# Shaping a Minibinder for 4-Hydroxybenzoyl-CoA Thioesterase

How does a small protein hold on to a surface that is partly oily and partly charged? This site on 4-hydroxybenzoyl-CoA thioesterase, from Pseudomonadota, posed that problem. Its strands and loops set nonpolar side chains beside acids, bases and backbone hydrogen-bonding groups, and a partner covering one kind of chemistry also had to live with the others.

The target sequence was: MAIEIDLAPAFHDCDPMQVVWHGHYFKYFEIARCALLQRHDYDYPQMSESGYLFPVVDARVKYIRPLRFAQPLKVQARITEWENRLKIEYEIRDAGSGEVLTRAHTIQVAVGIASGEMLYVCPPVLWERLGVQPA

The starting minibinder, 66 residues long, was: GGESEHRRIMKKIYNMLAKYVFKKAKRDGFELVEVHPYPNYTIFVFEETDPGGKWPPDEMAAKILR

Co-folded model of the target and the binder:
Amino acid sequence: MAIEIDLAPAFHDCDPMQVVWHGHYFKYFEIARCALLQRHDYDYPQMSESGYLFPVVDARVKYIRPLRFAQPLKVQARITEWENRLKIEYEIRDAGSGEVLTRAHTIQVAVGIASGEMLYVCPPVLWERLGVQPA
Amino acid sequence: GGESEHRRIMKKIYNMLAKYVFKKAKRDGFELVEVHPYPNYTIFVFEETDPGGKWPPDEMAAKILR
């Protein structure tokens, strides 16, 4: 349950020193996360159709080296928890050197759209789409 | 009805998630330092309150749909 994508920071992602502003990293994580979930046929439309939202309630980033305008990057996303919460770990590497530039994770929780309530056990439809079982 | 009821439900969910995130951040030793509103979501950025001599402080964020 992992993916790797290619991207490079856009001009508008960067401050005047051509360094990516730390807040735009979440966009890169979201691109990788959406690509990963699409491979399992469970991205935002399918989540909503099944009656759930999966908001990001915790995102933590270790900024090992700065990202720069037009730097070719490899962004990896890996699902590491799925029973009570959806935890995804990310790694950003320089595409040329392979150097690790960033490590991060996001945590999403399930919310029932009809109930308006947070679930402390993820819905079984998530496990079915990922092809996993609860631990 | 329809769209009005949907908007009310989504506002309720947003408020519940925001309270959950702020409570969790405070419990974990983080303090809100930035709020970035967008049309369909808000990003909250938190910074470690006491890094224990470590520099720079750790950061935490949440992205909550509206």

Every structure and every verdict on binding here came from computation, with no experimental measurement behind it. Each design was a mutation of the template, meaning the best design up to that point, and was compared with it.

## The helix face, the pairing strand and a loop

The starting binder laid its helix across the target and paired its third strand with a target strand. We began on the helix with Tyr20→Ile, replacing a ring that rested against the target's Val57 and Met118. It seemed from the prediction that this variant bound less strongly than the template. No reliable bound arrangement emerged, but the shorter, branched isoleucine may have been unable to span both partners.

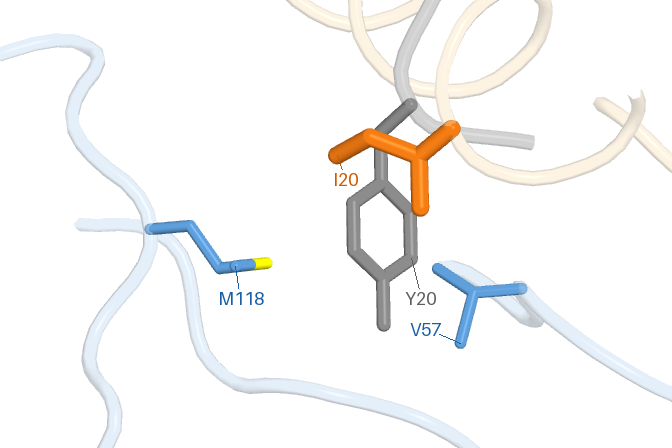
Tyr20→Ile is shown beside target Val57 and Met118, with the old side chain in gray, the new one in orange and target residues in blue. Dashes in these pictures mark polar contacts in a single prediction; the description keeps to bonds found in a majority of the models.

Ile13→Trp enlarged a helix residue that nestled among the target's Leu53, Val111 and Gly116. The modelled complex held together less tightly than the template's. The variant could not be placed with confidence; plausibly, the indole ring needed more room than these loops offered.

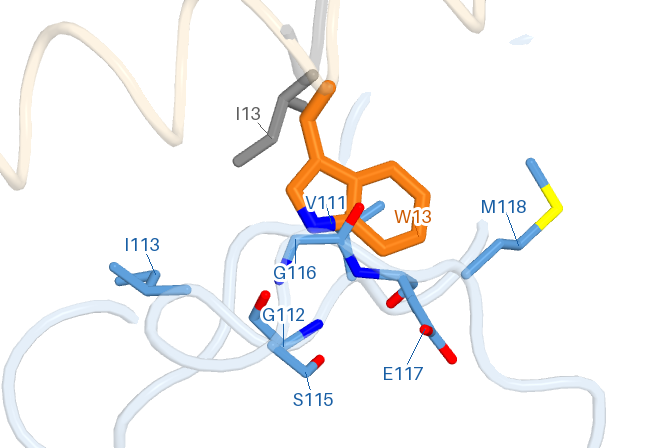
Ile13→Trp is overlaid on the template's pose, near target Val111, Gly116 and Met118.

One helical turn along, Leu17→Gln put an amide where leucine had touched the target's Pro55. Predicted affinity probably sank below the template's. The new contacts remained uncertain, though burying an amide without hydrogen-bond partners would be costly on such a nonpolar surface.

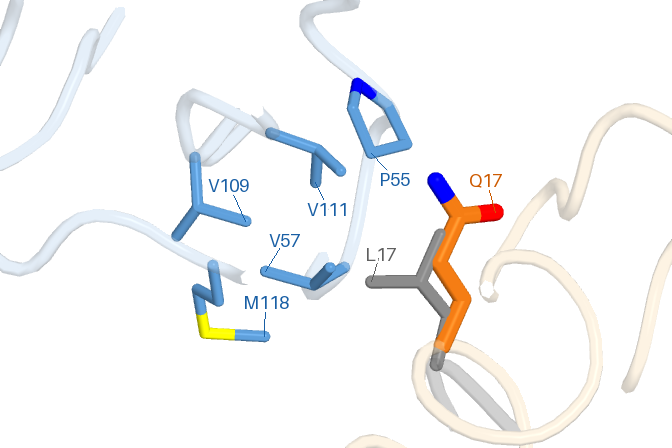
Leu17→Gln is superimposed on the template's pose, with target Pro55, Val57 and Val111.

On the pairing strand, Ala61→Glu changed a residue that touched the target's Phe26 and shared a backbone hydrogen bond with its Ala59. This variant was predicted to be a weaker binder than the template. It had no convincing docked structure. A long, charged side chain may have fitted poorly where a methyl group had met an aromatic ring.

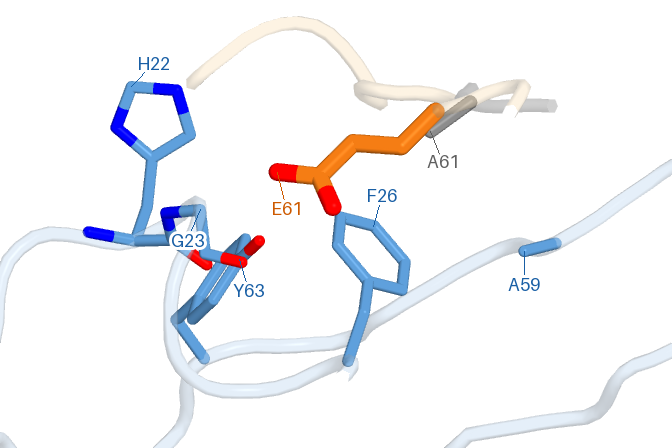
Ala61→Glu is laid onto the template's pose, near target His22, Phe26 and Ala59.

Back on the helix, Val21→Trp replaced a small side chain that leaned on the target's Val57. The model said the mutation weakened the interface. It gave no dependable geometry, so crowding between the helix and the target strand was only a likely explanation.

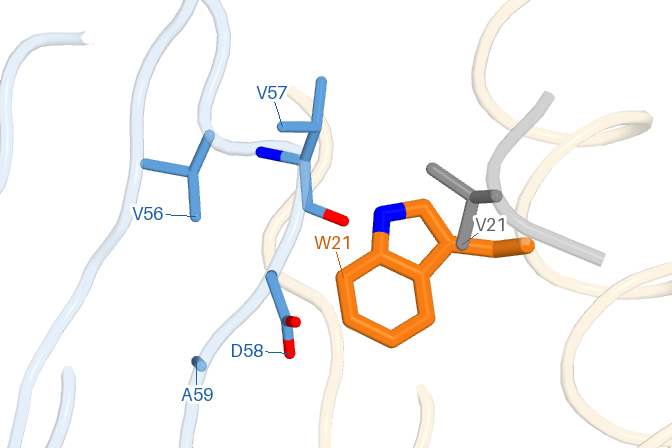
Val21→Trp appears beside the target strand from Val56 to Ala59.

Lys54→Glu reversed a charge in a binder loop that had no lasting contact with the target. This variant seemed, in the calculation, to bind less strongly than the template. Its placement was uncertain, and the contacts did not explain the result. The starting design remained the template.

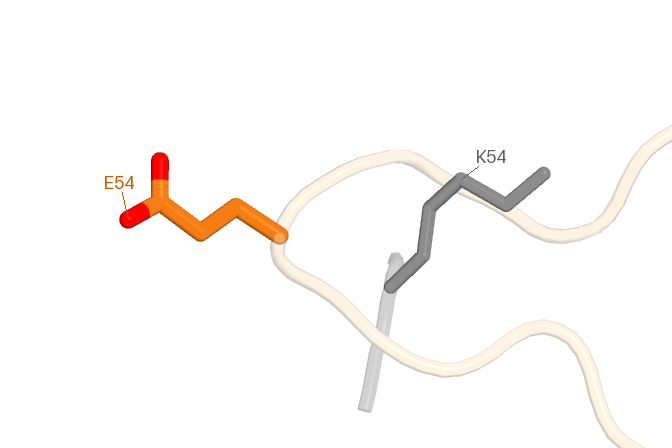
Lys54→Glu is overlaid on the template's pose, with no target residue near enough to draw.

## Along the pairing strand

Lys63→Ile replaced a residue with two roles: its side chain formed a salt bridge with the target's Glu30, and its backbone hydrogen-bonded to that of the target's Val56. The complex was predicted to bind far more tightly, and this design became the template.

Isoleucine kept the backbone bond and added side-chain packing against Val56, while binder Tyr20 gained a hydrogen bond to target Arg85. An exposed salt bridge often earns little, because water already serves both charges well. A beta-branched side chain, which favors strand geometry and can shelter a backbone bond, was probably worth more here.

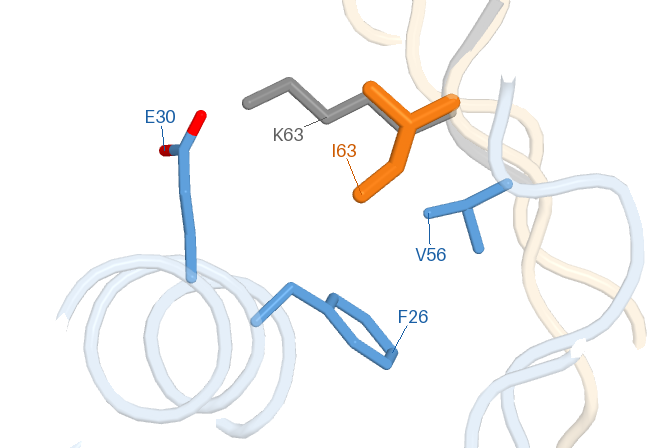
Lys63→Ile is shown with target Phe26, Glu30 and Val56.

With Ile63 carried forward, Met60→Tyr altered a strand residue that lay across the target's Asp58 and Arg60. Computed affinity probably fell below the template's. Tyrosine touched both residues, but binder Asp28 lost its salt bridge to Arg60, along with a like-charge approach to Asp58, and binder Tyr20 lost its bond to target Arg85. The rigid ring may have disturbed its polar neighbors.

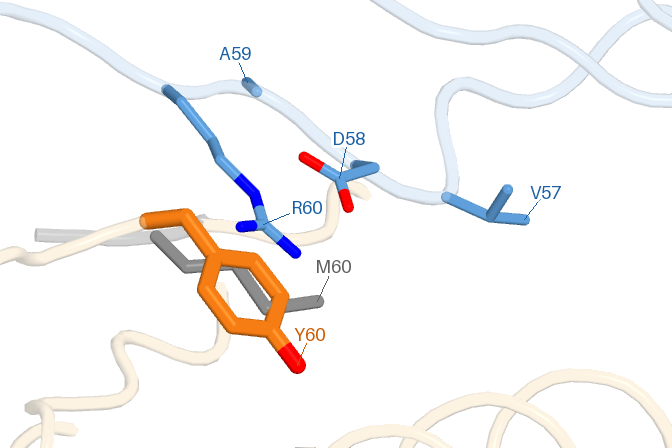
Met60→Tyr appears opposite the target strand from Val57 to Arg60.

Met60→Ile put a branched side chain in place of that same methionine over target Asp58 and Arg60. The variant was a weaker predicted binder than the template. Isoleucine reached only Arg60. Elsewhere, binder Glu34 and Ile43 gained contacts with target His22 and Phe26, respectively, but Leu17 left target Val111 and Tyr20 lost its bond to target Arg85. Both substitutions suggested that methionine's flexible reach suited this spot.

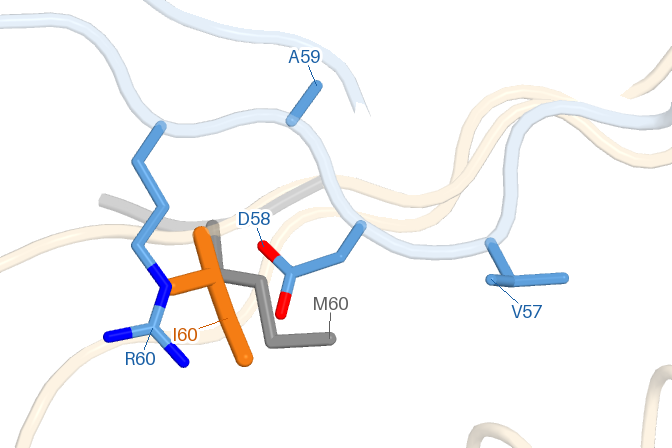
Met60→Ile is drawn with target Val57, Asp58, Ala59 and Arg60.

Near the end of the strand, Leu65→Pro replaced a leucine that only grazed the target's Leu53. The model said this greatly strengthened the interface, and the template now carried Lys63→Ile + Leu65→Pro.

The new proline sat against target Pro55. Binder Lys12 also gained a hydrogen bond to the backbone of target Ser115, while binder Glu59 lost one to target Tyr63. Proline usually disrupts the middle of a strand, but here, beyond the backbone bonds to the target, it may have stiffened the chain end while supplying a compact nonpolar contact.

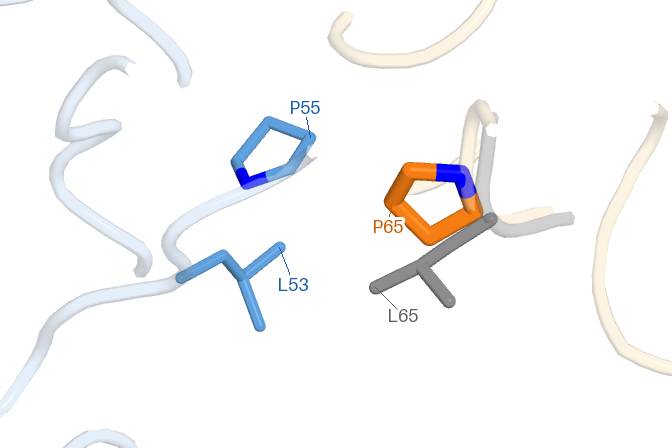
Leu65→Pro is shown beside target Leu53 and Pro55.

Ile63→Lys then restored the original lysine with Pro65 present, removing the isoleucine that met target Val56 through both backbone and side chain. It seemed from the model that this variant bound far less strongly than the template. Lysine held no steady contact, not even its former salt bridge, and binder Ile13, Met16 and Phe30 each lost a packing partner. Isoleucine was thus favored with either residue at position 65, perhaps because it helped seat the whole binder.

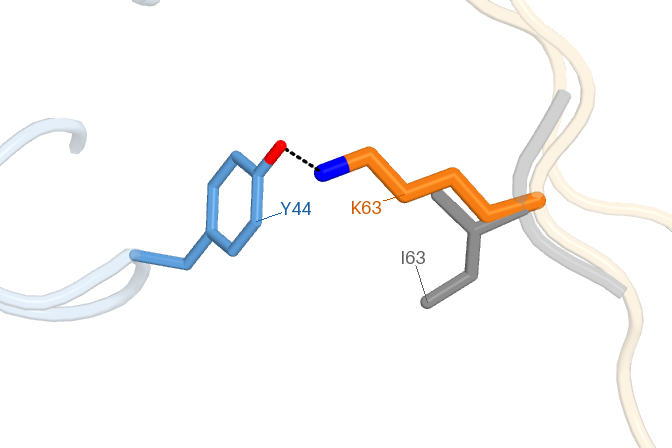
Ile63→Lys is shown near target Tyr44, with the template binder laid onto the variant's pose.

## The helix and the margins of the site

Met16→Arg introduced a charge where the binder's methionine lay against target Val111, Glu117 and Met118. The computed complex was less tight than the template's. Arginine formed a salt bridge with Glu117, as did binder Lys12, and binder Leu17 reached Met118. However, the methionine's packing was gone, and Ile13 lost touch with target Leu53. The new ion pairs apparently did not repay the lost nonpolar contact.

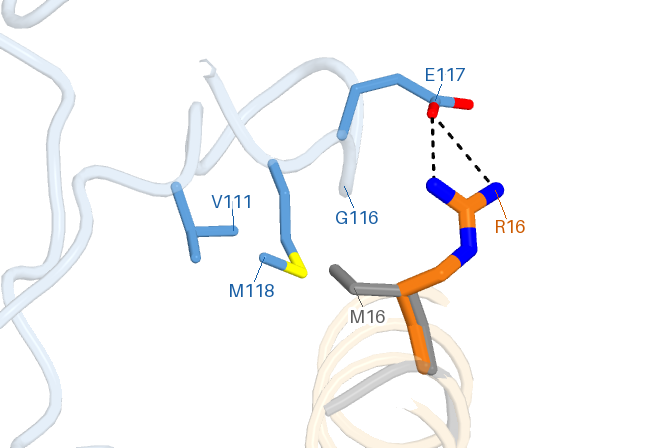
Met16→Arg appears among target Val111, Gly116, Glu117 and Met118.

Leu17→Lys changed a helix residue that by now touched both Pro55 and Val111 of the target. Predicted affinity probably sank far below the template's, and no trustworthy pose was found. Together with the glutamine variant, this suggested that the position needed a hydrocarbon side chain, since stripping water from a polar group is expensive, especially from a charged one.

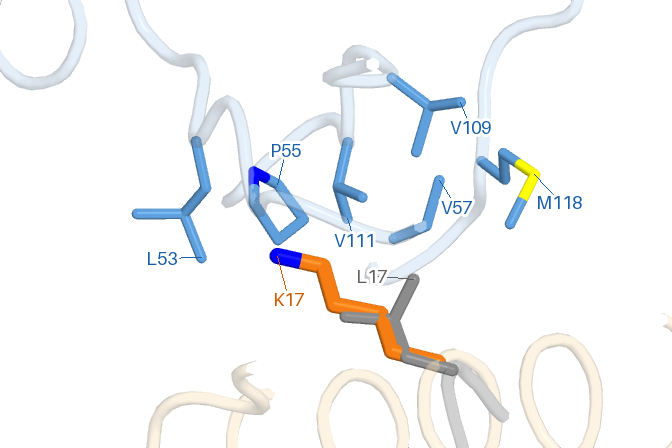
Leu17→Lys is superimposed on the template's pose, near target Pro55, Val109 and Val111.

Lys24→Leu removed a binder charge that paired with target Asp58 but also sat close to the positive target Arg60. In predicted binding, the variant was about the same as the template, which was kept. Leucine rested against Asp58, binder Asp28 no longer crowded that acid, and binder Met60 lost contact with Arg60. Lost attraction may have been balanced by new packing and reduced repulsion.

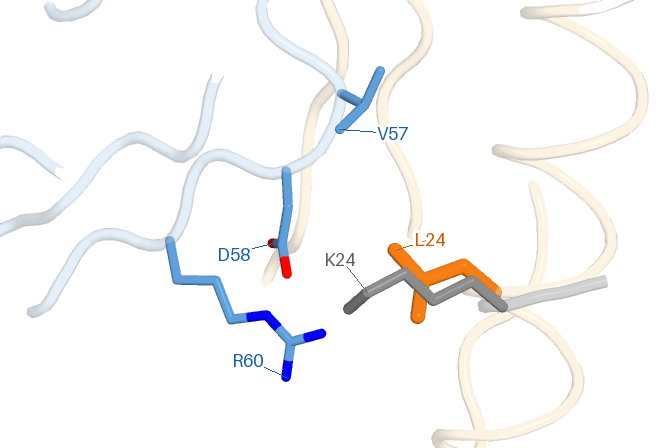
Lys24→Leu is drawn with target Val57, Asp58 and Arg60.

Ile13→Leu moved a methyl branch in the side chain that fitted among target Leu53, Val111 and Gly116. According to the model, this weakened the interface. Leucine kept only Gly116. Binder Lys12 also lost its bond to target Ser115, and Met16 came away from target Val111 and Glu117. With both tryptophan and leucine disfavored, shape appeared to matter here beyond simple oiliness.

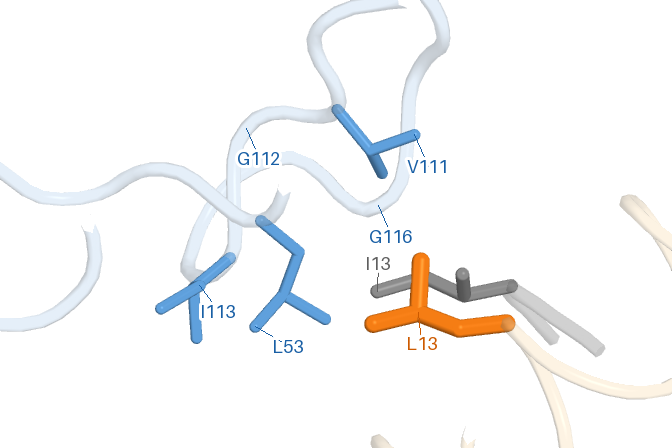
Ile13→Leu is shown among target Leu53, Val111 and Gly116.

At the start of the pairing strand, Glu59→Thr shortened and neutralized a residue that merely brushed target His22, Ala59, Arg60 and Tyr63. The variant seemed, by prediction, to bind about as strongly as the template and was not carried forward. Threonine made similarly faint contacts, with target Val61 in place of His22, so neither side chain likely contributed much.

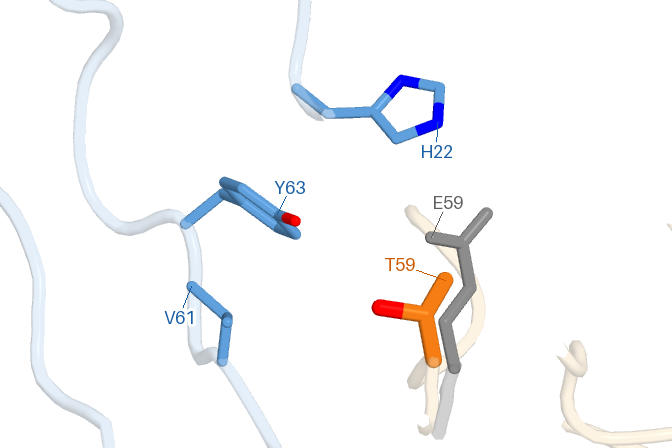
Glu59→Thr appears near target His22, Val61 and Tyr63.

Early in the helix, Ile9→Met lengthened a residue that skimmed target Ile113, Ala114 and Gly116. The modelled complex bound about as tightly as before, and the template stood. Methionine settled against target Ser115 and Gly116, but contact at this rim may have only offset the cost of ordering a flexible side chain.

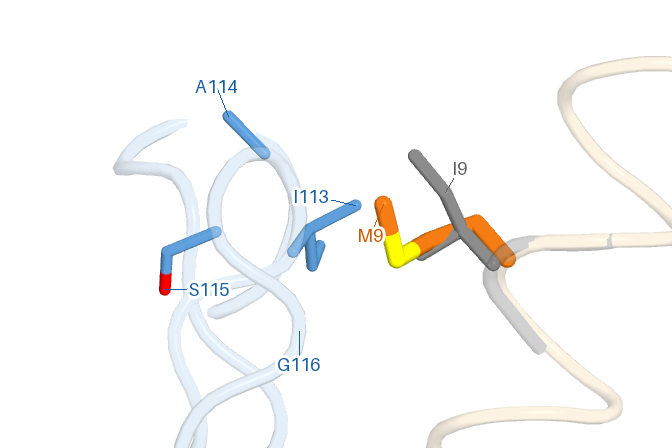
Ile9→Met is drawn beside the target loop from Ile113 to Gly116.

Lys12→His changed the binder residue that hydrogen-bonded to the backbone of target Ser115. Expected affinity probably stayed level with the template's, and lysine was retained. Histidine bonded instead to the backbone of target Gly116 and lay against that residue, apparently an even trade.

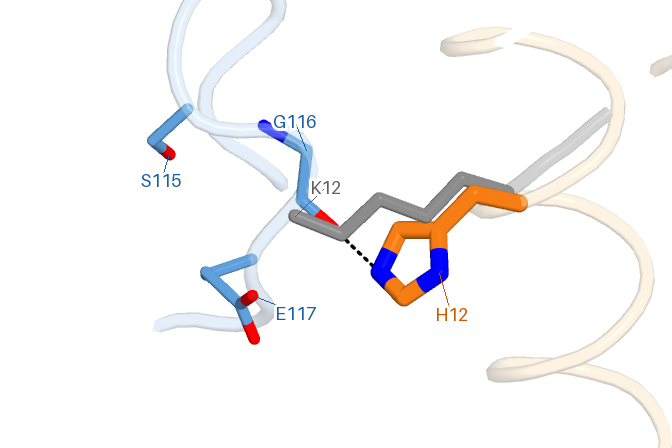
Lys12→His is shown with target Ser115, Gly116 and Glu117.

Tyr20→Gln exchanged the binder ring covering target Val57 and Met118 for an amide. This variant was computed to be a far weaker binder than the template. Glutamine found no stable partner, and binder Lys12 lost its bond to target Ser115. Since isoleucine had also fallen short here, on the earlier template, the position likely called for a broad ring as well as nonpolar surface.

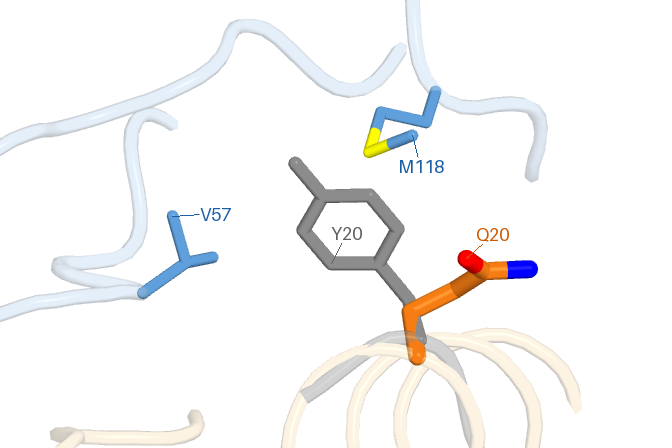
Tyr20→Gln appears beside target Val57 and Met118.

## The interface as a whole

The best design overall was Lys63→Ile + Leu65→Pro, predicted to bind far better than the start, with a confidently modelled interface.

Its sequence was: GGESEHRRIMKKIYNMLAKYVFKKAKRDGFELVEVHPYPNYTIFVFEETDPGGKWPPDEMAAIIPR

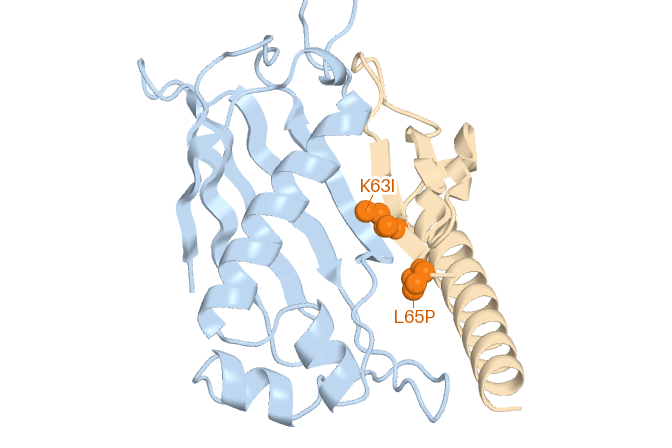
The whole complex is shown with the target in pale blue, the binder in pale orange and the side chains from Lys63→Ile + Leu65→Pro as orange spheres.

So what did this target want from a binder? On the strand, the predictions favored backbone pairing from binder positions 61 and 63 to target Ala59 and Val56, supported by well-fitted side chains. That meant flexible methionine at 60, small alanine at 61, beta-branched isoleucine at 63, and proline at 65 against target Pro55.

On the helix, they favored a nonpolar face over target Leu53, Pro55, Val57, Val111 and Met118. The binder supplied it with isoleucine at 13, methionine at 16, leucine at 17, an aromatic ring at 20 and compact valine at 21. Binder positions 9, 12, 24 and 59 each tolerated the one alternative tried.

The predictions argued against polar or charged replacements at binder positions 16, 17, 20, 61 and 63, even where a salt bridge formed. They also disfavored tryptophan at 13 or 21, altered branching at 13, a ring or branch at 60 and, for unclear reasons, charge reversal at 54. Above all, they favored a paired strand and a helix face whose nonpolar side chains matched the shape of the target.